# Shaping an antibody interface against Streptomyces Lsr2

The target is the Lsr2 protein of Streptomyces, possibly a single domain of it.

Target sequence: MTERQVWEVVVEDEDGRDYVYEVDAHPQMSERTVAHQMWLKHCRDGGDALPINVAARRLEVEAA

The binder is an antibody Fv with a heavy chain (HC) and a light chain (LC).

Starting design: VH: QVQLQESGPGLVKPSQTLSLTCSFSGFSFSSRGTYIGWIRQPSGKGLEWLAHISYDDDKDYNPSLKSRLTISKDTSKNQVSLKITSVTAADTAVYFCAHSSTYFHLSAYWGQGTLVTVSS VL: DIQMTQSTSSLSASVGDRVTITCRASQSISGYLNWYQQKPGKAVKLLIYYASRLRSGVPSRFSGSGSGTDYTLTISSLQQEDFATYFCQQDDDQPPTFGQGTKLEIK

A model of the two together, with the target as the first chain:
């Protein structure tokens, strides 16, 4: 049984908006790397407001 | 509107414990990954990061000072406190509280600072 | 700890000048570099994050650049209100560390 490395990443901007992402990541990726990659993607695709906070947590694999 | 404000004793005698309080408003401390921290600046010198704490009580301290530092929070009052034990003249500085994040020590919001002088 | 060095502790310039402030890290910090402005009696302001991203509300005369170990803050046309001390800060590793500051004096 292969365990997925699924993360929830939340970016908060200085206007108080939260942006929630679900990310499939390679098993060897660190929490910081996942958070950083999503922060960069947010800066490319999101609004102009400064992202002041980013947090990542690993989600458990759900059994179907 | 985000605001942070430091409160401190002004004057502390050597060997005593320095206690500082940061009162903040205008952002959610309960957001995962949000930290409030402390940075100090001796007169005419650079900035030195001291510690930070999250809502979930995750704490990090500057390793060079860790044995003398205690950071704590009172979530109901939107306050974060720092204690520095066994102070000397080297602890004389302006003390700032600031917002920070676990993954990025980017401090978007700072207080105005409070001067603490350690003197006999 | 990553040591941050600002080789110039103070500099003087006239209104309208182009000013460059430099910052060097003791190891590569991969662009995790912030610039702050400090004025007497006021809260510290974040100007530039991730080496080159300008915070909303900061005048466009401010810009940042650099990579690896070498970073710069540039003010393209100095104004009276730009008299301040400027600090770089690395955000790559704990503890976060700051340069010692560069004080900009207006002639």
């Amino acid at each position: 049984m292969t365990e997925r490395q699924v993360w929830e990443v939340v970016v908060e901007d200085e206007d108080g908006r939260d942006y929630v992402y679900e990310v499939d990541a390679h098993p060897q990726m660190s929490e910081r790397t996942v958070a950083h990659q999503m922060w960069l993607k947010h800066c490319r695709d999101g609004g102009d407001a400064l992202p002041i906070n980013v947090a990542a947590r690993r989600l458990e694999v759900e059994a179907a | 509107q985000v605001q942070l404000q430091e409160s401190g004793p002004g004057l502390v005698k050597p060997s005593q414990t320095l206690s500082l309080t940061c009162s903040f408003s205008g952002f959610s401390f309960s957001s995962r990954g949000t930290y409030i921290g402390w940075i100090r600046q001796p007169s005419g010198k650079g900035l030195e990061w001291l510690a930070h704490i999250s809502y979930d009580d995750d704490k990090d301290y500057n390793p060079s000072l860790k044995s003398r530092l205690t950071i704590s929070k009172d979530t109901s009052k939107n306050q974060v406190s720092l204690k520095i034990t066994s102070v000397t003249a080297a602890d004389t500085a302006v003390y700032f509280c600031a917002h920070s994040s676990t993954y990025f020590h980017l401090s978007a919001y700072w207080g105005q600072g409070t001067l603490v002088t350690v003197s006999s | 700890d990553i040591q941050m060095t600002q080789s110039t502790s103070s500099l003087s310039a006239s209104v309208g000048d182009r000013v460059t402030i430099t910052c060097r890290a003791s190891q590569s910090i991969s662009g995790y570099l912030n610039w702050y402005q400090q004025k007497p009696g006021k809260a510290v302001k974040l100007l530039i994050y991730y080496a080159s991203r300008l915070r909303s509300g900061v005048p466009s005369r401010f810009s940042g650049s650099g990579s690896g170990t070498d970073y710069t803050l540039t003010i393209s046309s100095l104004q009276q209100e730009d008299f301040a001390t400027y600090f770089c800060q690395q955000d790559d590793d704990q503890p976060p560390t700051f340069g010692q500051g560069t004080k900009l004096e207006i002639k």

The site includes a helical face from Glu31 to Arg44, a loop from Gly46 to Pro51, a strand from Ile52 to Ala55, and the separate loop residue Glu14. Binder residues always carry HC or LC, and unprefixed residues belong to the target. Numbering is sequential along each chain and follows no antibody scheme.

All structures and binding outcomes here are a model's predictions, not measurements. Each variant is built from the incumbent, the best design so far, and compared with it.

## Variant 1

HC p.Thr34Val, HC p.Phe104Ser and LC p.Asp92Tyr are made together. In the starting design, HC Thr34 hydrogen-bonds to Asn53, HC Phe104 rests against His36, Trp39 and Val54, and LC Asp92 grazes Arg32.

The variant ranks worse and cannot be placed reliably on the target. Losing one aromatic ring while adding another near Arg32 may spoil the fit, but no single change is isolated.

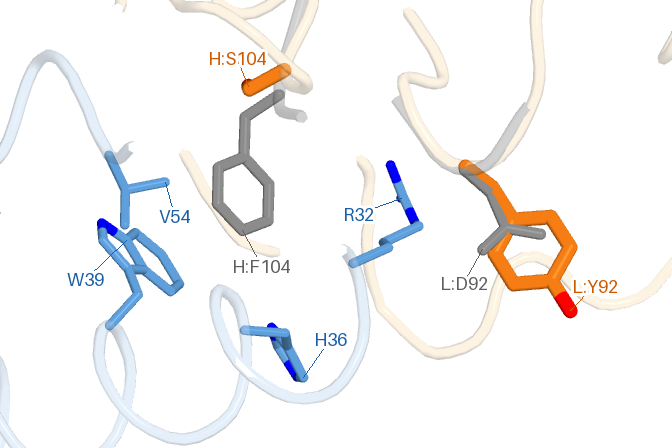
HC p.Phe104Ser and LC p.Asp92Tyr are overlaid on the earlier pose, with old side chains gray, new ones orange, and target Arg32, His36, Trp39 and Val54 blue. Dashes in these pictures mark polar contacts in a single prediction; some don't hold up in repeat predictions, and the text doesn't count them.

## Variant 2

The changes are HC p.Arg32Asp, HC p.Gly33Tyr and HC p.Phe104Gln. HC Arg32 lies against Ala55 and the like-charged Arg57, HC Gly33 brushes Asn53 and Ala55, and HC Phe104 spans helix and strand.

Computed binding goes down, and no dependable pose emerges. Aspartate should relieve the charge repulsion, so the cost more plausibly comes from crowding at the glycine position or from the lost ring.

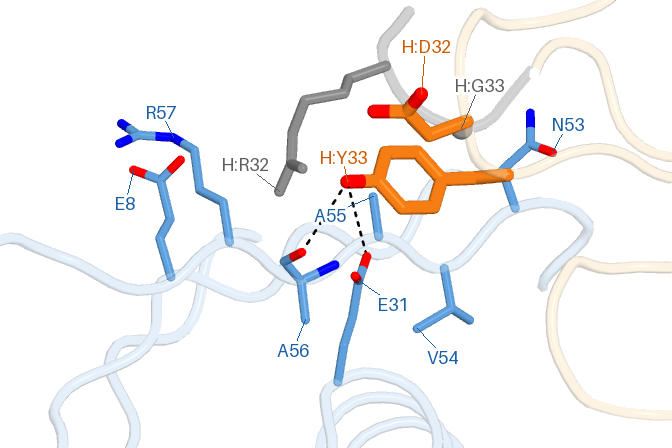
HC p.Gly33Tyr and HC p.Arg32Asp appear with target residues including Asn53, Ala55 and Arg57.

## Variant 3

HC p.Thr34Val and HC p.Ser101Val replace two hydroxyl-bearing side chains. The threonine bonds to Asn53, while the serine skims Ile52, Asn53 and Val54.

The pair is predicted to be neutral and is not kept. HC Val101 packs against Ile52, but HC Val34 cannot make the side-chain hydrogen bond. A hydrophobic gain may offset a polar loss.

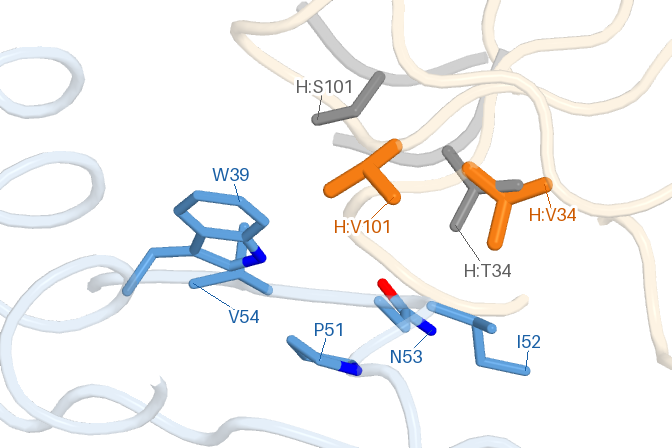
HC p.Ser101Val and HC p.Thr34Val are shown near Ile52, Asn53 and Val54, with the old binder overlaid on the new pose.

## Variant 4

HC p.Gly33Arg accompanies LC p.Arg55His. The glycine sits lightly against the strand, and LC Arg55 forms a salt bridge with Glu14 while leaning on Leu50.

The predicted effect is negative, with no trustworthy pose. Histidine is shorter than arginine and mostly uncharged, so it probably forfeits the salt bridge, although added bulk at HC 33 could also contribute.

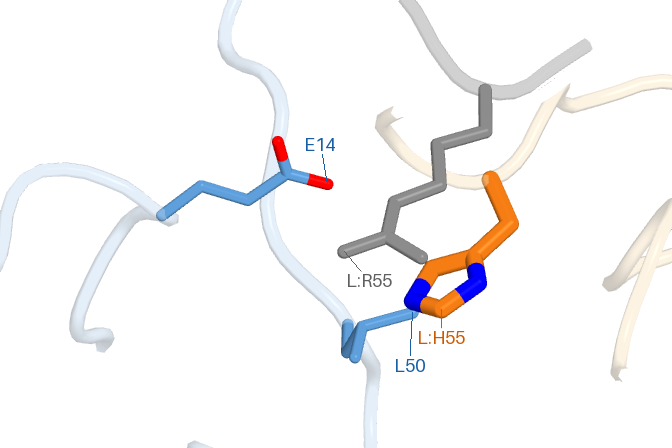
LC p.Arg55His is drawn with Glu14 and Leu50.

## Variant 5

This variant combines HC p.Tyr109Arg and LC p.Asp91Glu. HC Tyr109 contacts Ile52, and LC Asp91 hydrogen-bonds through its backbone to Arg32.

It is inferior by the score, and its placement is uncertain. Arginine may cover the hydrophobic Ile52 less well than a ring does, or the longer glutamate may fit poorly.

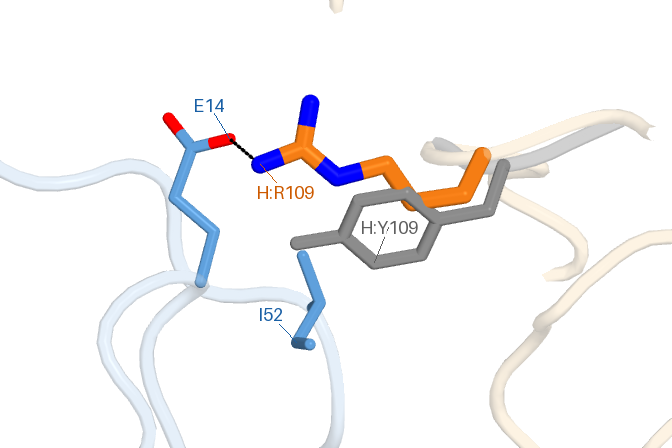
HC p.Tyr109Arg is shown with Glu14 and Ile52.

## Variant 6

HC p.Tyr109Trp alters the same neighbor of Ile52, while LC p.Arg53Leu replaces an arginine that only just reaches Leu40 and Cys43.

Computed binding is about level, so the incumbent stays. HC Trp109 covers both Ile52 and Glu14, and LC Leu53 settles against Cys43. A larger ring seems acceptable at HC 109, but the added contacts bring no clear advantage.

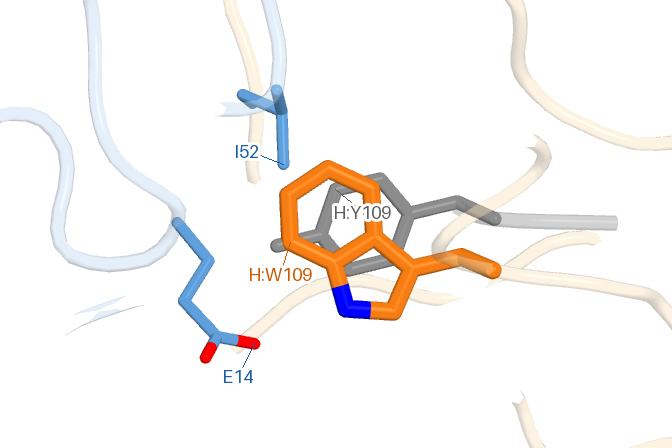
HC p.Tyr109Trp appears beside Glu14 and Ile52.

## Variant 7

HC p.Ser101Val returns with LC p.Gly31Lys and LC p.Gln94Glu. HC Ser101 skims the strand, and neither LC residue has a lasting target contact.

The variant ranks about the same and is set aside. HC Val101 meets Trp39, Ile52 and Asn53, while HC Arg32 loses its packing against Ala55. The new charges find no steady partner, which may explain their lack of benefit.

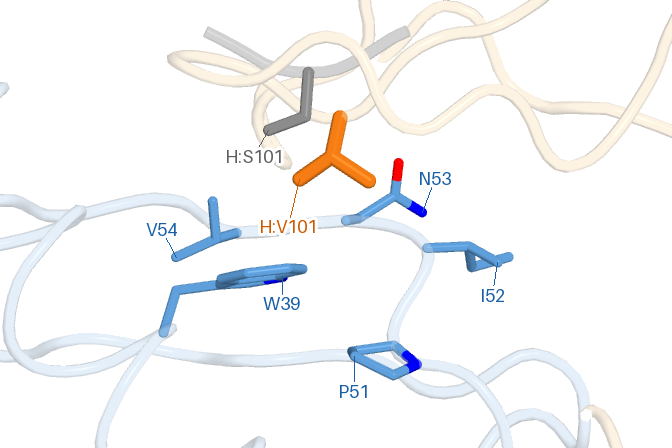
HC p.Ser101Val is shown with Trp39, Ile52 and Asn53, the old binder superposed on the new pose.

## Variant 8

HC p.His99Ala and HC p.Tyr103Leu both fall in CDR-H3. HC His99 packs against Ile52 and bonds to its backbone. HC Tyr103 lies among Glu31, Arg32, Ala35, Val54 and Ala55, hydrogen-bonding to Glu31, to the Ala56 backbone and, through its own backbone, to Arg32.

The combination is predicted to be deleterious and yields no reliable pose. Leucine has neither tyrosine's broad ring nor its hydroxyl, a likely cost, though the histidine may matter too.

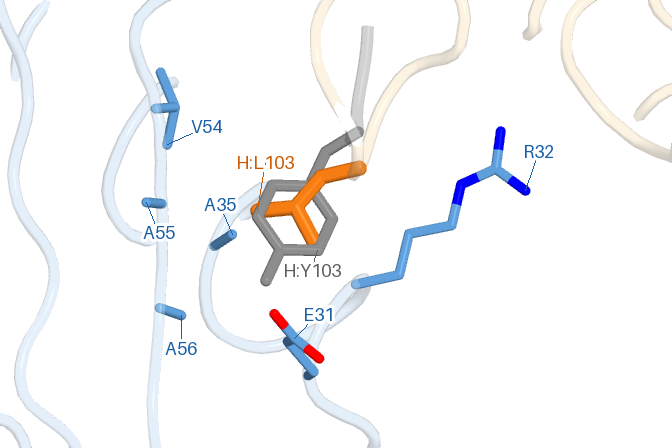
HC p.Tyr103Leu is drawn with Glu31, Arg32, Ala35 and Val54 to Ala56.

## Variant 9

Here HC p.Thr34Met joins HC p.Phe104Ser and LC p.Asp91Ser. The old residues supply, respectively, the Asn53 hydrogen bond, packing against His36, Trp39 and Val54, and a backbone bond to Arg32.

The predicted effect is neutral, and the starting design remains the incumbent. HC Met34 lies against Asn53, HC Ser104 retains only Trp39, and LC Ser91 disengages. Methionine packing may compensate for the losses, or the HC 104 ring may matter less than its contacts suggest.

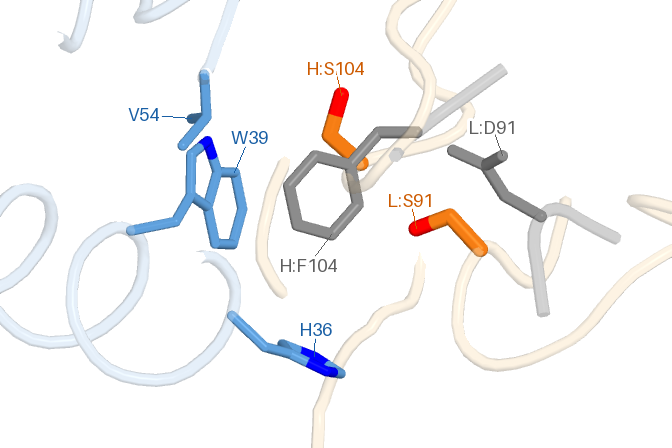
HC p.Phe104Ser and LC p.Asp91Ser appear with His36, Trp39 and Val54.

## Variant 10

HC p.Thr34Val and HC p.Ser101Val are now combined with HC p.Thr102Lys. HC Thr34 bonds to Asn53, HC Ser101 brushes the strand, and HC Thr102 has no consistent contact.

Computed binding goes up, and all three changes pass into the new incumbent. HC Val101 packs against Ile52 and Val54, HC Val34 grazes Ile52 and Asn53, and HC Lys102 just reaches Val54.

Only the lysine separates this design from variant 3, so it makes the difference in this background. Its faint contact does not explain why. It might alter the loop's shape or complement the target's overall negative charge.

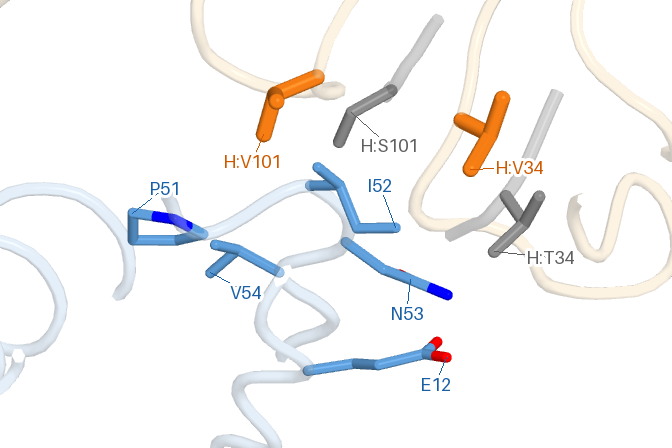
HC p.Ser101Val and HC p.Thr34Val are shown with Glu12 and Pro51 to Val54.

## Variant 11

The changes are HC p.Ser31Thr, LC p.Tyr32Glu and LC p.Asp93Ser. In the new incumbent, HC Ser31 hydrogen-bonds to Asn53, LC Tyr32 lightly touches His36 and Leu40, and LC Asp93 has no steady partner.

The score is about unchanged, and nothing is carried forward. LC Glu32 bonds to His36 and packs against Leu40, but HC Thr31 loses Asn53. A gain on the helix may be cancelled on the strand.

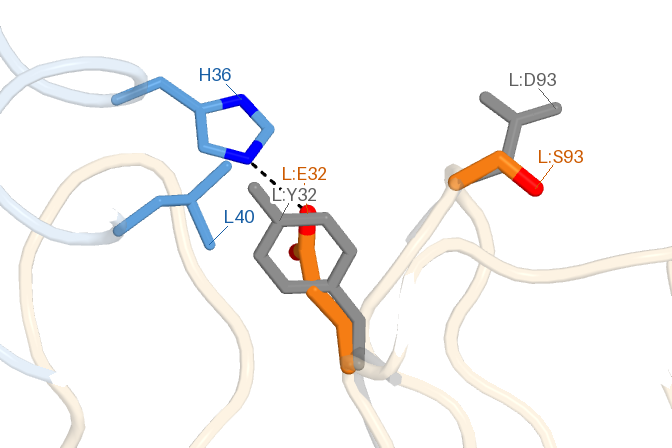
LC p.Tyr32Glu and LC p.Asp93Ser appear with His36 and Leu40, the old binder overlaid on the new pose.

## Variant 12

HC p.Phe104Ala removes the ring lying against His36 and Trp39, and LC p.Ser30Gly alters a residue without stable target contact.

This variant ranks alongside the incumbent, which stays. HC Ala104 still touches Trp39, and HC Val101 now reaches it too while giving up Val54. Shared coverage of the tryptophan may make the smaller side chain tolerable.

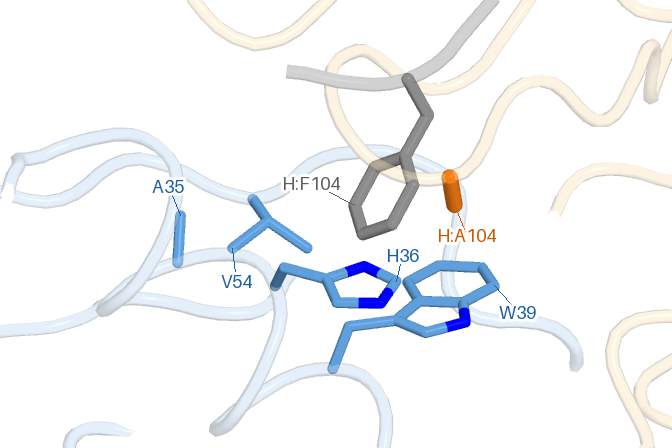
HC p.Phe104Ala is drawn with Ala35, His36, Trp39 and Val54.

## Variant 13

HC p.Ser31Ala comes with LC p.Arg53Lys and LC p.Arg55Val. HC Ser31 bonds to Asn53, LC Arg53 rests on Cys43, and LC Arg55 pairs with Glu14 while contacting Leu50.

The result is inferior by the score, with no convincing pose. Valine cannot form the salt bridge, a plausible cause that echoes variant 4, although neither variant changes LC 55 alone.

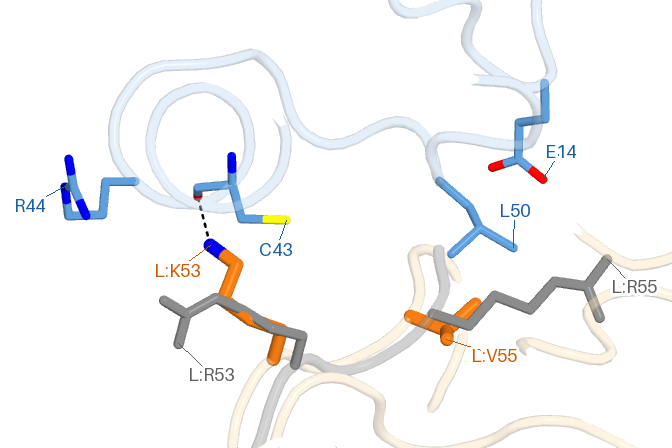
LC p.Arg53Lys and LC p.Arg55Val are shown with Glu14, Cys43, Arg44 and Leu50.

## Variant 14

This variant carries HC p.Val101Thr, HC p.Tyr109Ala and LC p.Tyr49Pro. HC Val101 contacts Ile52 and Val54, HC Tyr109 now hydrogen-bonds to Glu14, and the framework residue LC Tyr49 covers Leu50 and Pro51.

It ranks worse, and the pose shifts. HC Thr101 keeps only Ile52, HC Ala109 loses contact, and LC Pro49 meets Trp39 and Leu50. Removing two rings and putting proline into the framework probably outweighs a new salt bridge from HC Lys102 to Glu31.

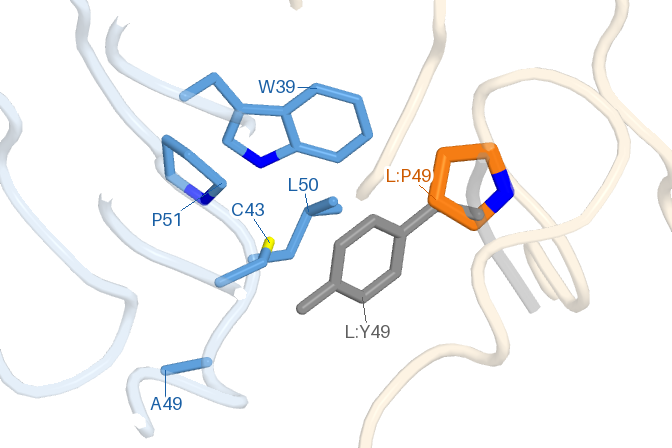
LC p.Tyr49Pro appears with Trp39, Cys43, Leu50 and Pro51.

## Variant 15

HC p.His105Gly is paired with LC p.Tyr32Glu. HC His105 makes no persistent target contact, and LC Tyr32 grazes His36 and Leu40.

The predicted effect is strongly positive, and both changes enter the incumbent. LC Glu32 hydrogen-bonds to His36 and packs against it and Leu40, while HC Gly105 stays uninvolved. Elsewhere, HC Val101 trades Val54 for Trp39, LC Tyr49 bonds to the Leu50 backbone, and LC Arg53 reaches Gly46, although HC His99 loses its bond to Ile52.

Glutamate suits a histidine partner, yet it was also present in the neutral variant 11. Glycine may let CDR-H3 settle more favorably, or the other changes in variant 11 may have masked a benefit.

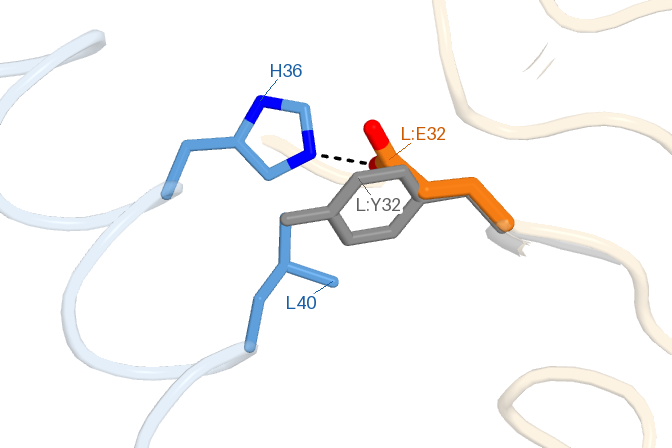
LC p.Tyr32Glu is shown with His36 and Leu40, the old binder superposed on the new pose.

## Variant 16

HC p.His99Tyr, HC p.Tyr103Ile and LC p.Gln94Trp are introduced. HC His99 now only brushes Ile52 and Asn53, as LC Gln94 does Arg32. HC Tyr103 bonds to Glu31 and packs against it, Arg32 and Ala35.

Computed binding goes down. HC Tyr99 bonds to the Ile52 backbone, but HC Ile103 retains only Arg32, LC Trp94 finds no steady partner, and HC Val101 and HC Phe104 leave Trp39. As in variant 8, an aliphatic residue seems a poor substitute for HC Tyr103.

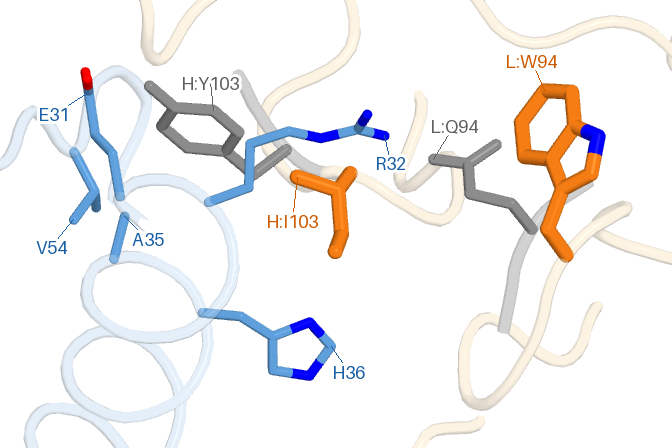
HC p.Tyr103Ile and LC p.Gln94Trp are drawn with Glu31, Arg32, Ala35, His36 and Val54.

## Variant 17

HC p.Phe104Ala is combined with LC p.Arg53Lys and LC p.Asp91Ala. HC Phe104 contacts His36 and Trp39, and LC Asp91 skims His36. LC Arg53 lies against Gly46 and hydrogen-bonds to the backbones of Cys43 and Gly47.

These changes are predicted to be deleterious. HC Ala104 keeps Trp39 and LC Ala91 still skims His36, but LC Lys53 bonds only to Cys43, and LC Tyr49 loses its bond to Leu50. Lysine probably cannot span the backbone groups that arginine's broad guanidinium reaches, though the alanines may share the cost.

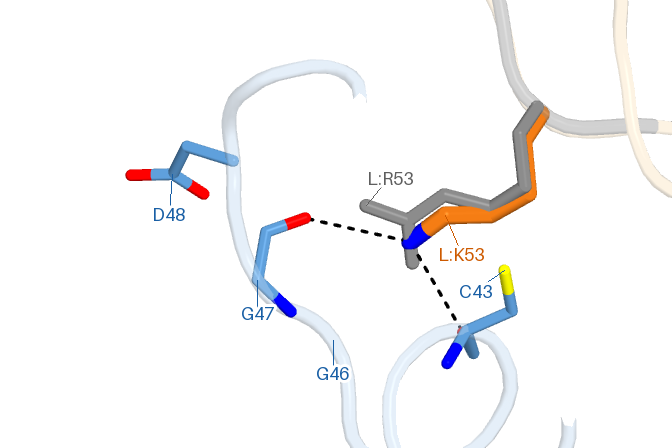
LC p.Arg53Lys appears with Cys43, Gly46, Gly47 and Asp48.

## The resulting design and what the target favors

Variant 15 is the best design overall, ranking far better than the start, with a confidently predicted interface. It carries HC p.Thr34Val, HC p.Ser101Val, HC p.Thr102Lys, HC p.His105Gly and LC p.Tyr32Glu.

Final design: VH: QVQLQESGPGLVKPSQTLSLTCSFSGFSFSSRGVYIGWIRQPSGKGLEWLAHISYDDDKDYNPSLKSRLTISKDTSKNQVSLKITSVTAADTAVYFCAHSVKYFGLSAYWGQGTLVTVSS VL: DIQMTQSTSSLSASVGDRVTITCRASQSISGELNWYQQKPGKAVKLLIYYASRLRSGVPSRFSGSGSGTDYTLTISSLQQEDFATYFCQQDDDQPPTFGQGTKLEIK

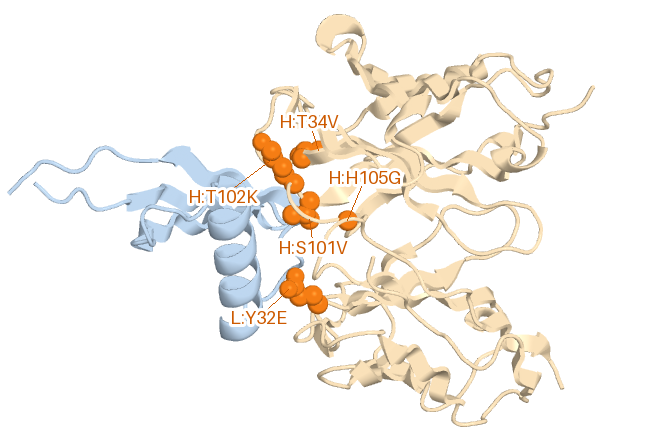
The whole complex shows the target in pale blue and the binder in pale orange, with side chains that differ from the start as orange spheres.

Along the helix, the predictions favor side chains that both pack and hydrogen-bond: HC Tyr103 at Glu31, LC Glu32 at His36, and LC Tyr50 at Arg44. HC Tyr35 and HC Asp60 give Arg32 polar partners. Over Trp39, Leu50 and Ile52, they favor hydrophobic cover from HC Val101, HC Phe104, HC Leu106, LC Leu46 and LC Tyr49, although HC 104 can shrink in some backgrounds. Arginines suit LC 53, facing the backbone of Cys43 and Gly47, and LC 55, facing Glu14. The favored combinations also include HC Lys102 and HC Gly105, despite their scant or absent contact.

The predictions disfavor aliphatic replacements for HC Tyr103, loss of LC Arg55, lysine at LC 53, bulk at HC 33, nonaromatic residues at HC 109, and proline at LC 49. Each of these cautions is an inference from changes made in combination.